Q: The target is a STAS domain-containing protein from Pseudomonadota, with this sequence: MSIPGLHLTQIGSGDFLLEPSRSLNICDQDQLIERIATRLQQARASRLYYDLAEQAIIDPVYYAWLNALARTTGAINVRMVCVHMQPTAAFALAQFTHEIPAFETALDISGWQRTEQ

The starting design is a 76-residue minibinder: NDEREKNEKYIRELRKEKEEIKSKEKDSKKAKKAKRFINFQIFLFEVLVKDFELDDETAEKVKKLFIKKLKKFLDN

The predicted pose of the binder on its target:
């Protein structure tokens, strides 16, 4: 079952890739998070890679969404790792963040796997 | 080249600051949070320089902003 506005694909044992589209509606966060978490629990996921490749800008509302998702996935023992962040998004985050994100970060999926110690 | 070396030097300074937190801050919770904050700053900087399109003026503004935010975080 697909969730509107994103693709959730198994890419390894317990590893999932979430690819949001531009049409992903984050206004009803609780329902969206519940659908994602249910799929991850049913699959016994341990890691969720959130693909930021198409997010040229991350504003405070989107940042809050990422943190809300990460807090929920963390509560079900799924580590959320944001990957493929664009330089423009990183510049925006550098300017307005002053606290630690709830999600982990890596340049790409392979880089996170090597540096997880 | 010169820009690559300057960026690598900045990352090394952030990592050095992270290691110094262990010796300066004995409260393990505050030290853990500070190290995670520096790791996030290292990540953001690496993303910014990854494609080598960042001009010198913007790079310096980002570096100064990171230093200011780290000092504010450590002072709390």
């Amino acid at each position: 079952m697909s969730i509107p506005g994103l693709h959730l694909t198994q890419i390894g044992s317990g590893d999932f890739l979430l690819e949001p589209s531009r049409s992903l509606n984050i206004c009803d966060q609780d329902q969206l998070i519940e659908r994602i978490a249910t799929r991850l629990q049913q699959a016994r996921a341990s890691r969720l890679y959130y693909d930021l490749a198409e997010q040229a800008i991350i504003d405070p509302v989107y940042y809050a969404w990422l943190n809300a998702l990460a807090r929920t996935t963390g509560a079900i023992n799924v580590r959320m790792v944001c990957v493929h962040m664009q330089p423009t998004a990183a510049f925006a985050l550098a300017q307005f963040t002053h606290e630690i994100p709830a999600f982990e970060t890596a340049l790409d999926i392979s880089g996170w796997q090597r540096t997880e110690q | 080249n010169d820009e690559r070396e300057k960026n690598e030097k900045y990352i090394r300074e952030l990592r050095k600051e992270k290691e110094e937190i262990k010796s300066k801050e004995k409260d393990s919770k505050k030290a853990k949070k500070a190290k995670r904050f520096i790791n996030f700053q290292i990540f953001l900087f690496e993303v910014l320089v990854k494609d080598f399109e960042l001009d010198d003026e913007t790079a310096e503004k980002v570096k100064k902003l990171f230093i200011k935010k780290l000092k504010k975080f450590l002072d709390n």

How does it sit on the target?

A: Its second helix supplies most of the interface. Binder residues Lys33, Arg36 and Phe37 gather around target Ile100, Phe40 and Phe43 meet target Thr105, and Leu44, Val47 and Leu48 cover a hydrophobic patch around target Ala90. The third helix lies along target Phe91, Ala94 and Gln95. All structures and binding outcomes here are computed, not measured.

Q: What do the binder mutations Asp51→Asn and Phe66→Leu do together?

A: Their predicted effect is negative, so the starting design remains the baseline. There, Asp51 touches target Pro87 and Phe66 touches target Ala94. The variant removes a charge and an aromatic ring, but it cannot be placed reliably, and neither mutation can be blamed alone.

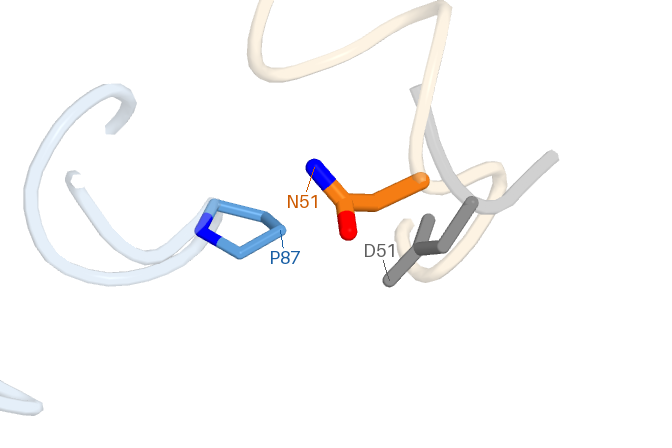
Asp51→Asn beside target Pro87, with the old side chain gray, the new one orange and the target's residues blue. Dashes in these pictures mark polar contacts in a single prediction; a bond that most other predictions lack is treated as absent in the text.

Q: What about Leu48→Phe, in the second helix?

A: The predicted effect is negative. Leu48 nestles against target Pro87, Ala90 and Phe91. A larger, rigid ring may fit that space poorly, though the variant's position is too uncertain to show a clash.

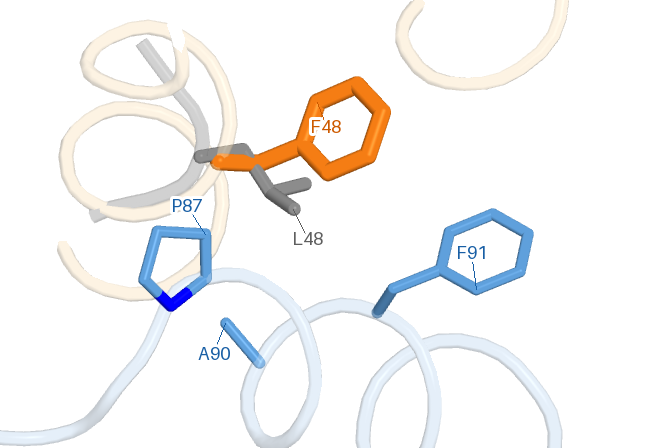
Leu48→Phe with target Pro87, Ala90 and Phe91.

Q: And Leu65→Phe, in the third helix?

A: This also has a negative predicted effect. Leu65 rests against target Gln95, and no dependable arrangement emerges with phenylalanine. The site may not accommodate an aromatic ring well.

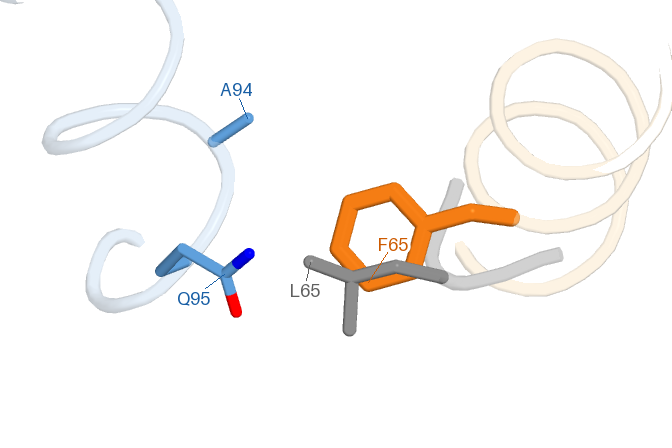
Leu65→Phe near target Ala94 and Gln95.

Q: How does Lys33→Glu fare?

A: The predicted effect is positive, and this variant becomes the baseline. Both side chains lean on target Ile100, while binder Leu48 loses contact with target Pro87. Those contacts do not explain the gain; reversing the charge may improve the local electrostatics in a lysine-rich stretch of the binder.

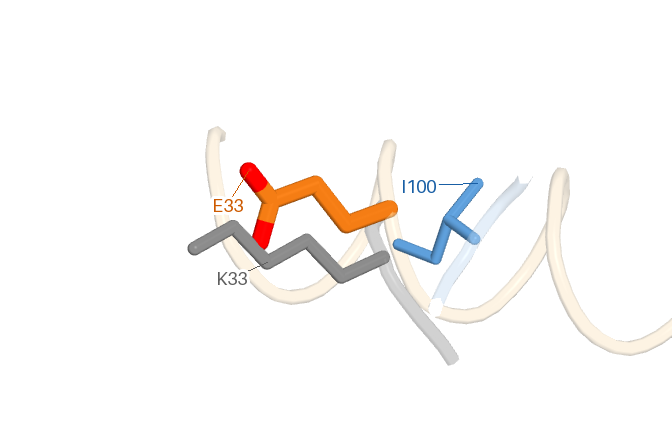
Lys33→Glu beside target Ile100.

Q: With Glu33 in place, what does Phe43→Val do?

A: It has a positive predicted effect and is carried forward. Phenylalanine reaches target Met85, Thr105, Ala106 and Leu107, whereas valine keeps only Thr105 and Ala106. Meanwhile, binder Arg36 shifts from target Ile100 to Ala102, Phe103 and Glu104. The smaller side chain may let the helix settle better against this target loop, even though binder Phe37 leaves target Glu99 and binder Lys69 loses its hydrogen bond to the target's Ala94 backbone.

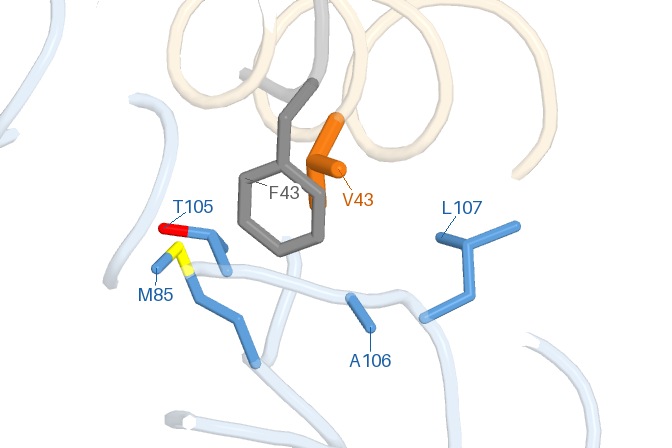
Phe43→Val with target Met85, Thr105, Ala106 and Leu107.

Q: What happens with Phe37→Leu, Leu44→Tyr and Glu46→Asp?

A: The predicted effect is strongly negative. In the baseline, Phe37 covers target Ile100 and Pro101, Leu44 sits among target Met85, Ala90, Leu93 and Ala94, and Glu46 reaches target Leu107. Tyrosine could crowd that nonpolar patch, and the other replacements could fall short of their partners, but there is no trustworthy pose to check.

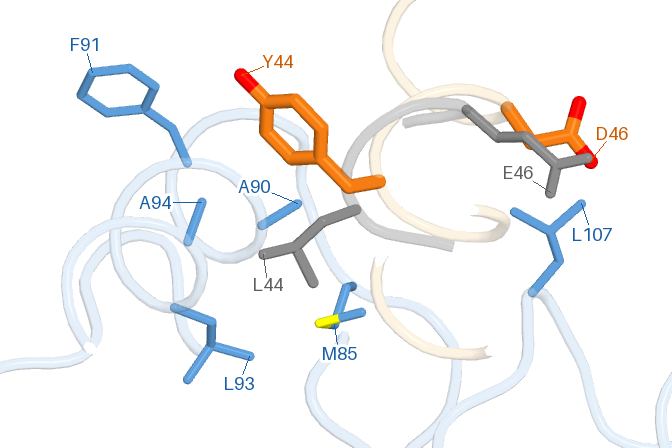
Leu44→Tyr and Glu46→Asp with target Met85, Ala90, Phe91, Leu93, Ala94 and Leu107.

Q: And Arg36→Leu, Val47→Met and Phe52→Tyr?

A: Together they are strongly negative in the prediction, leaving the binder's placement unresolved. Baseline Arg36 donates a hydrogen bond to the backbone of target Pro101, which a leucine side chain cannot do. Val47 meets target Pro87 and Ala90, and Phe52, in a binder loop, meets target Pro87, Thr88 and Phe91. Enlarging either might add to the cost.

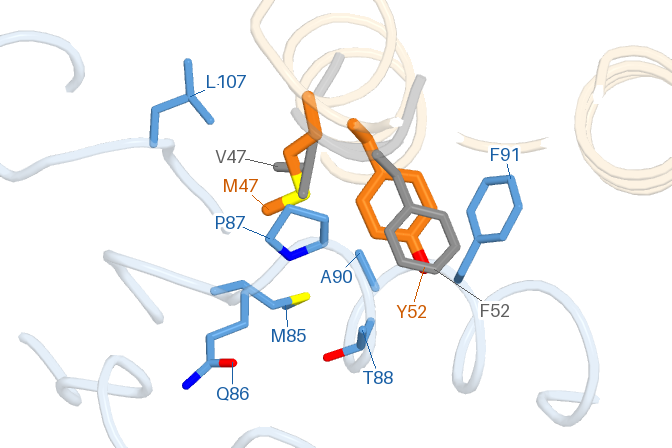
Val47→Met and Phe52→Tyr with target residues including Pro87, Thr88, Ala90 and Phe91.

Q: What comes of Asn39→Val, Phe52→Leu and Phe66→Lys?

A: A large negative predicted effect, with no clear binding arrangement. Valine cannot reproduce the hydrogen bond from Asn39 to the target's Thr105 backbone. Leucine removes the ring beside target Phe91, and lysine brings a charge where Phe66 touches target Ala94. Any of these could contribute.

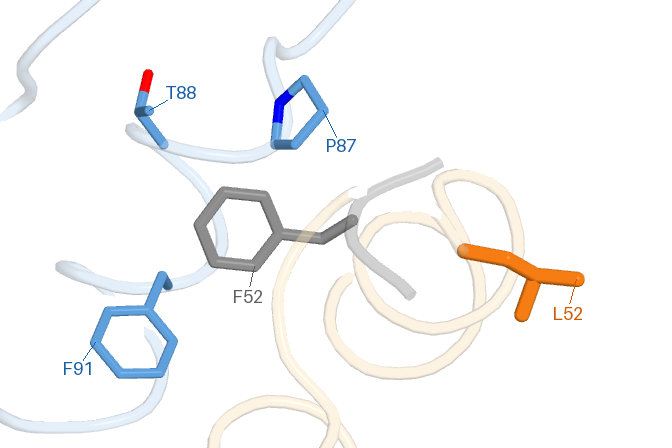
Phe52→Leu near target Pro87, Thr88 and Phe91, with the variant laid onto the baseline's pose.

Q: How about Glu33→Leu, Arg36→Ala and Phe37→Leu?

A: The predicted effect is again strongly negative. The original residues line the target loop from Ile100 to Glu104, and alanine has neither the reach nor the hydrogen-bonding group of arginine. A weaker hold on that loop is plausible, but the variant's own contacts are uncertain.

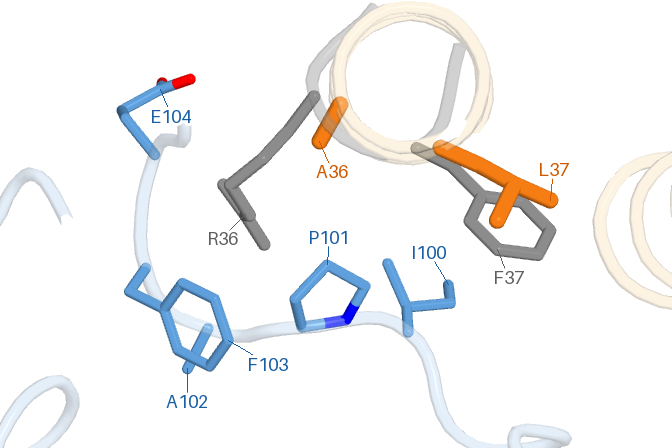
Arg36→Ala and Phe37→Leu along target Ile100 to Glu104, with the variant laid onto the baseline's pose.

Q: What does Phe52→Gly do alone?

A: The predicted effect is about neutral, and the baseline stays. Glycine gives up the ring's contacts with target Pro87, Thr88 and Phe91, and binder Leu54 also leaves target Phe91. Either that packing is worth little, or a more flexible loop makes up for it.

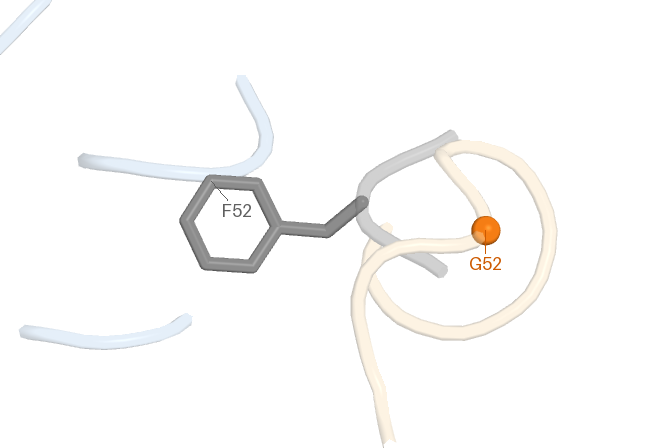
Phe52→Gly, with the old binder laid onto the new pose and no target residue near enough to draw.

Q: And Leu65→His?

A: Its predicted effect is negative. Leu65 only grazes target Ala94 and Gln95, while histidine forms a hydrogen bond to the Ala94 backbone, and binder Val62 gains contact there too. However, binder Glu33 parts from target Ile100, Leu44 from target Ala94, and Lys69 loses its hydrogen bond to the target's Thr97 backbone. As with phenylalanine, a ring here may disturb the surrounding fit, outweighing the new bond.

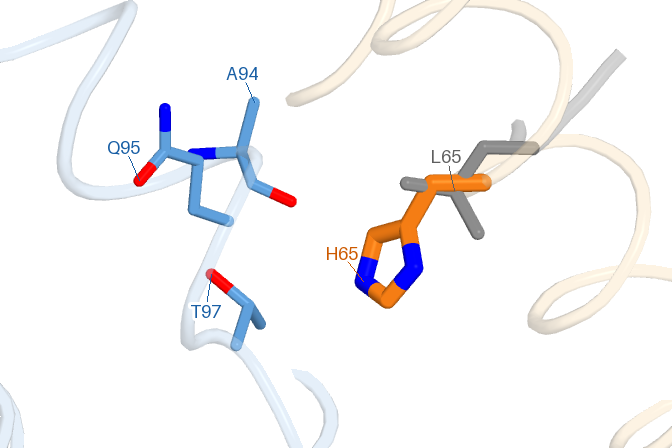
Leu65→His with target Ala94, Gln95 and Thr97.

Q: What about combining Lys9→Gln, Phe52→Gly and Val62→Ile?

A: The predicted effect is positive, and all three enter the baseline. Isoleucine, one carbon larger, reaches target Ala94 where valine has no lasting contact. Gly52 again sheds the ring's contacts, and binder Thr58 replaces Leu54 against target Phe91. Position 9, in the first helix, has no consistent target partner either way. Since Gly52 alone is neutral, better third-helix packing is a reasonable inference, but Ile62 is not tested separately.

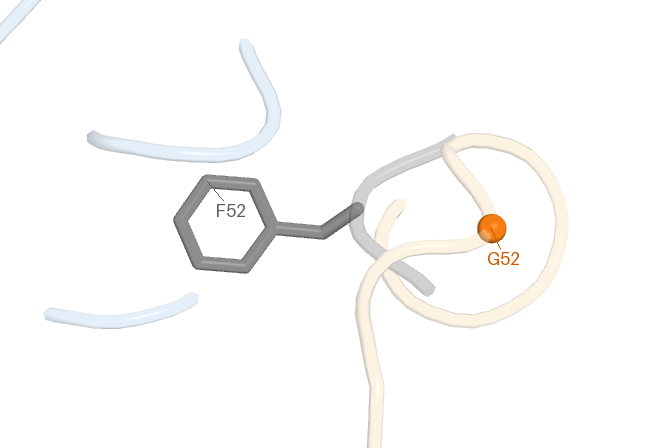
Phe52→Gly in this combination, with the old binder laid onto the new pose and no target residue within drawing range.

Q: How do Phe40→Lys and Val43→Met fare?

A: They have a strongly negative predicted effect, and the docking becomes uncertain. Phe40 lies among target Leu93, Pro101, Phe103 and Thr105, a mostly nonpolar setting likely to disfavor a charge. Methionine also restores bulk beside target Thr105 and Ala106, where valine outperforms phenylalanine. Their shares cannot be separated.

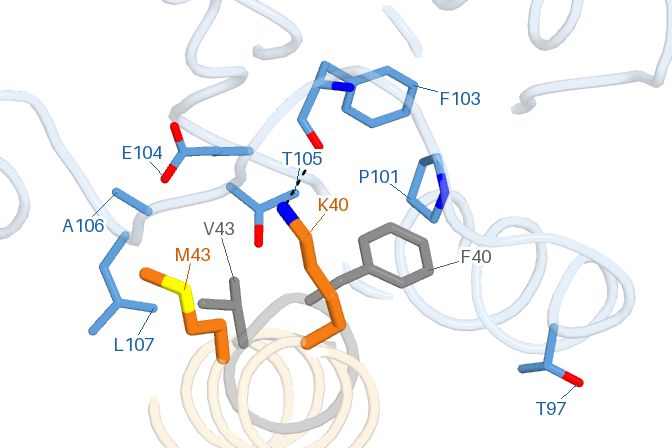
Phe40→Lys and Val43→Met with target residues including Pro101, Phe103, Thr105 and Ala106.

Q: And Arg36→Leu, Leu48→Gln and Phe66→Tyr?

A: Here too the predicted effect is strongly negative. Leu36 touches target Ile100 and Glu104 but lacks arginine's hydrogen bond to target Pro101, which binder Phe37 also leaves. Gln48 still meets target Ala90 and Phe91, putting a polar amide on a nonpolar surface. Tyr66 loses the contact with target Ala94. Several costs may be adding up.

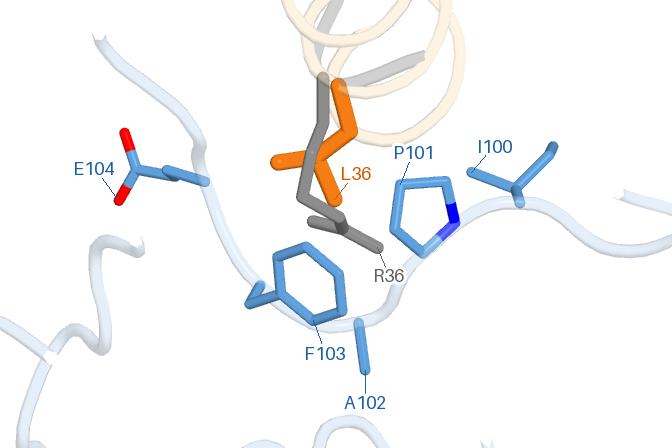
Arg36→Leu along target Ile100 to Glu104.

Q: What does Leu48→Val do?

A: The prediction is negative. Valine merely brushes target Pro87, Ala90 and Phe91, where leucine sits snugly on the latter two. Binder Leu54 regains target Phe91, but Phe66 loses target Ala94. With phenylalanine also unfavorable, position 48 seems to need leucine's size and shape.

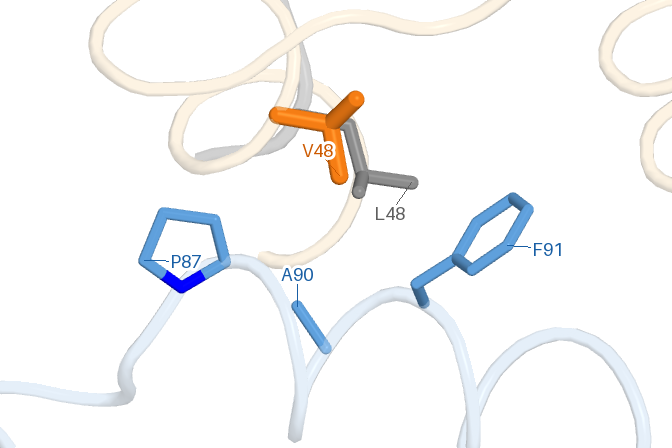
Leu48→Val with target Pro87, Ala90 and Phe91.

Q: What about Lys18→Phe with Phe73→Leu?

A: The predicted effect is positive, and both are kept. Neither residue at position 18, in the first helix, engages the target consistently. Leu73 touches target Ile100 as phenylalanine does, and binder Phe66 loses target Ala94. The contacts leave this gain unexplained.

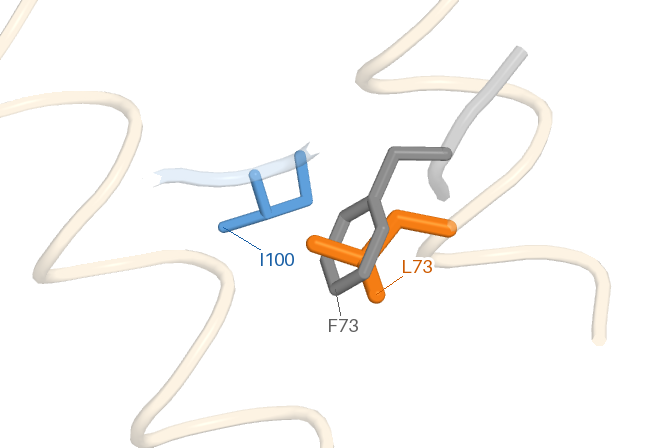
Phe73→Leu beside target Ile100.

Q: Which design is best overall?

A: The one carrying Lys9→Gln, Lys18→Phe, Lys33→Glu, Phe43→Val, Phe52→Gly, Val62→Ile and Phe73→Leu. Relative to the start, the predicted effect is strongly positive, and the interface is modelled with confidence. Its sequence is: NDEREKNEQYIRELRKEFEEIKSKEKDSKKAKEAKRFINFQIVLFEVLVKDGELDDETAEKIKKLFIKKLKKLLDN

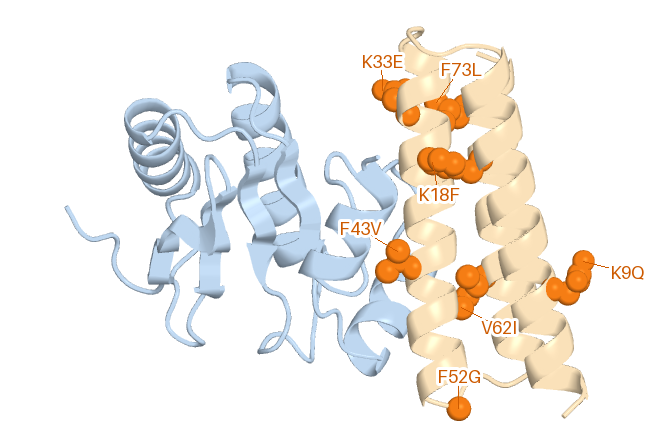
The final complex, with the target pale blue, the binder pale orange and the mutated side chains as orange spheres.

Q: What does this target want from a binder?

A: The predictions favor a second helix with a closely fitted hydrophobic face: Phe37 and Phe40 at target Pro101, Leu44 between target Met85 and Ala94, and Val47 and Leu48 at target Pro87 and Ala90. They prefer valine to phenylalanine at binder position 43, and glutamate to lysine at 33. Binder Arg36 and Asn39 add hydrogen bonds to the target loop's backbone. On the third helix, aliphatic Ile62, Leu65 and Leu73 meet target Ala94, Gln95 and Ile100, while Lys69 bonds to the target's His98 backbone. The ring at binder position 52 appears dispensable.

The predictions disfavor resizing binder Leu48 or putting a ring at 65. They also disfavor variants that remove Arg36 or Asn39, or bring charged or polar groups to positions 40, 44 or 48, although that evidence comes only from combined mutations.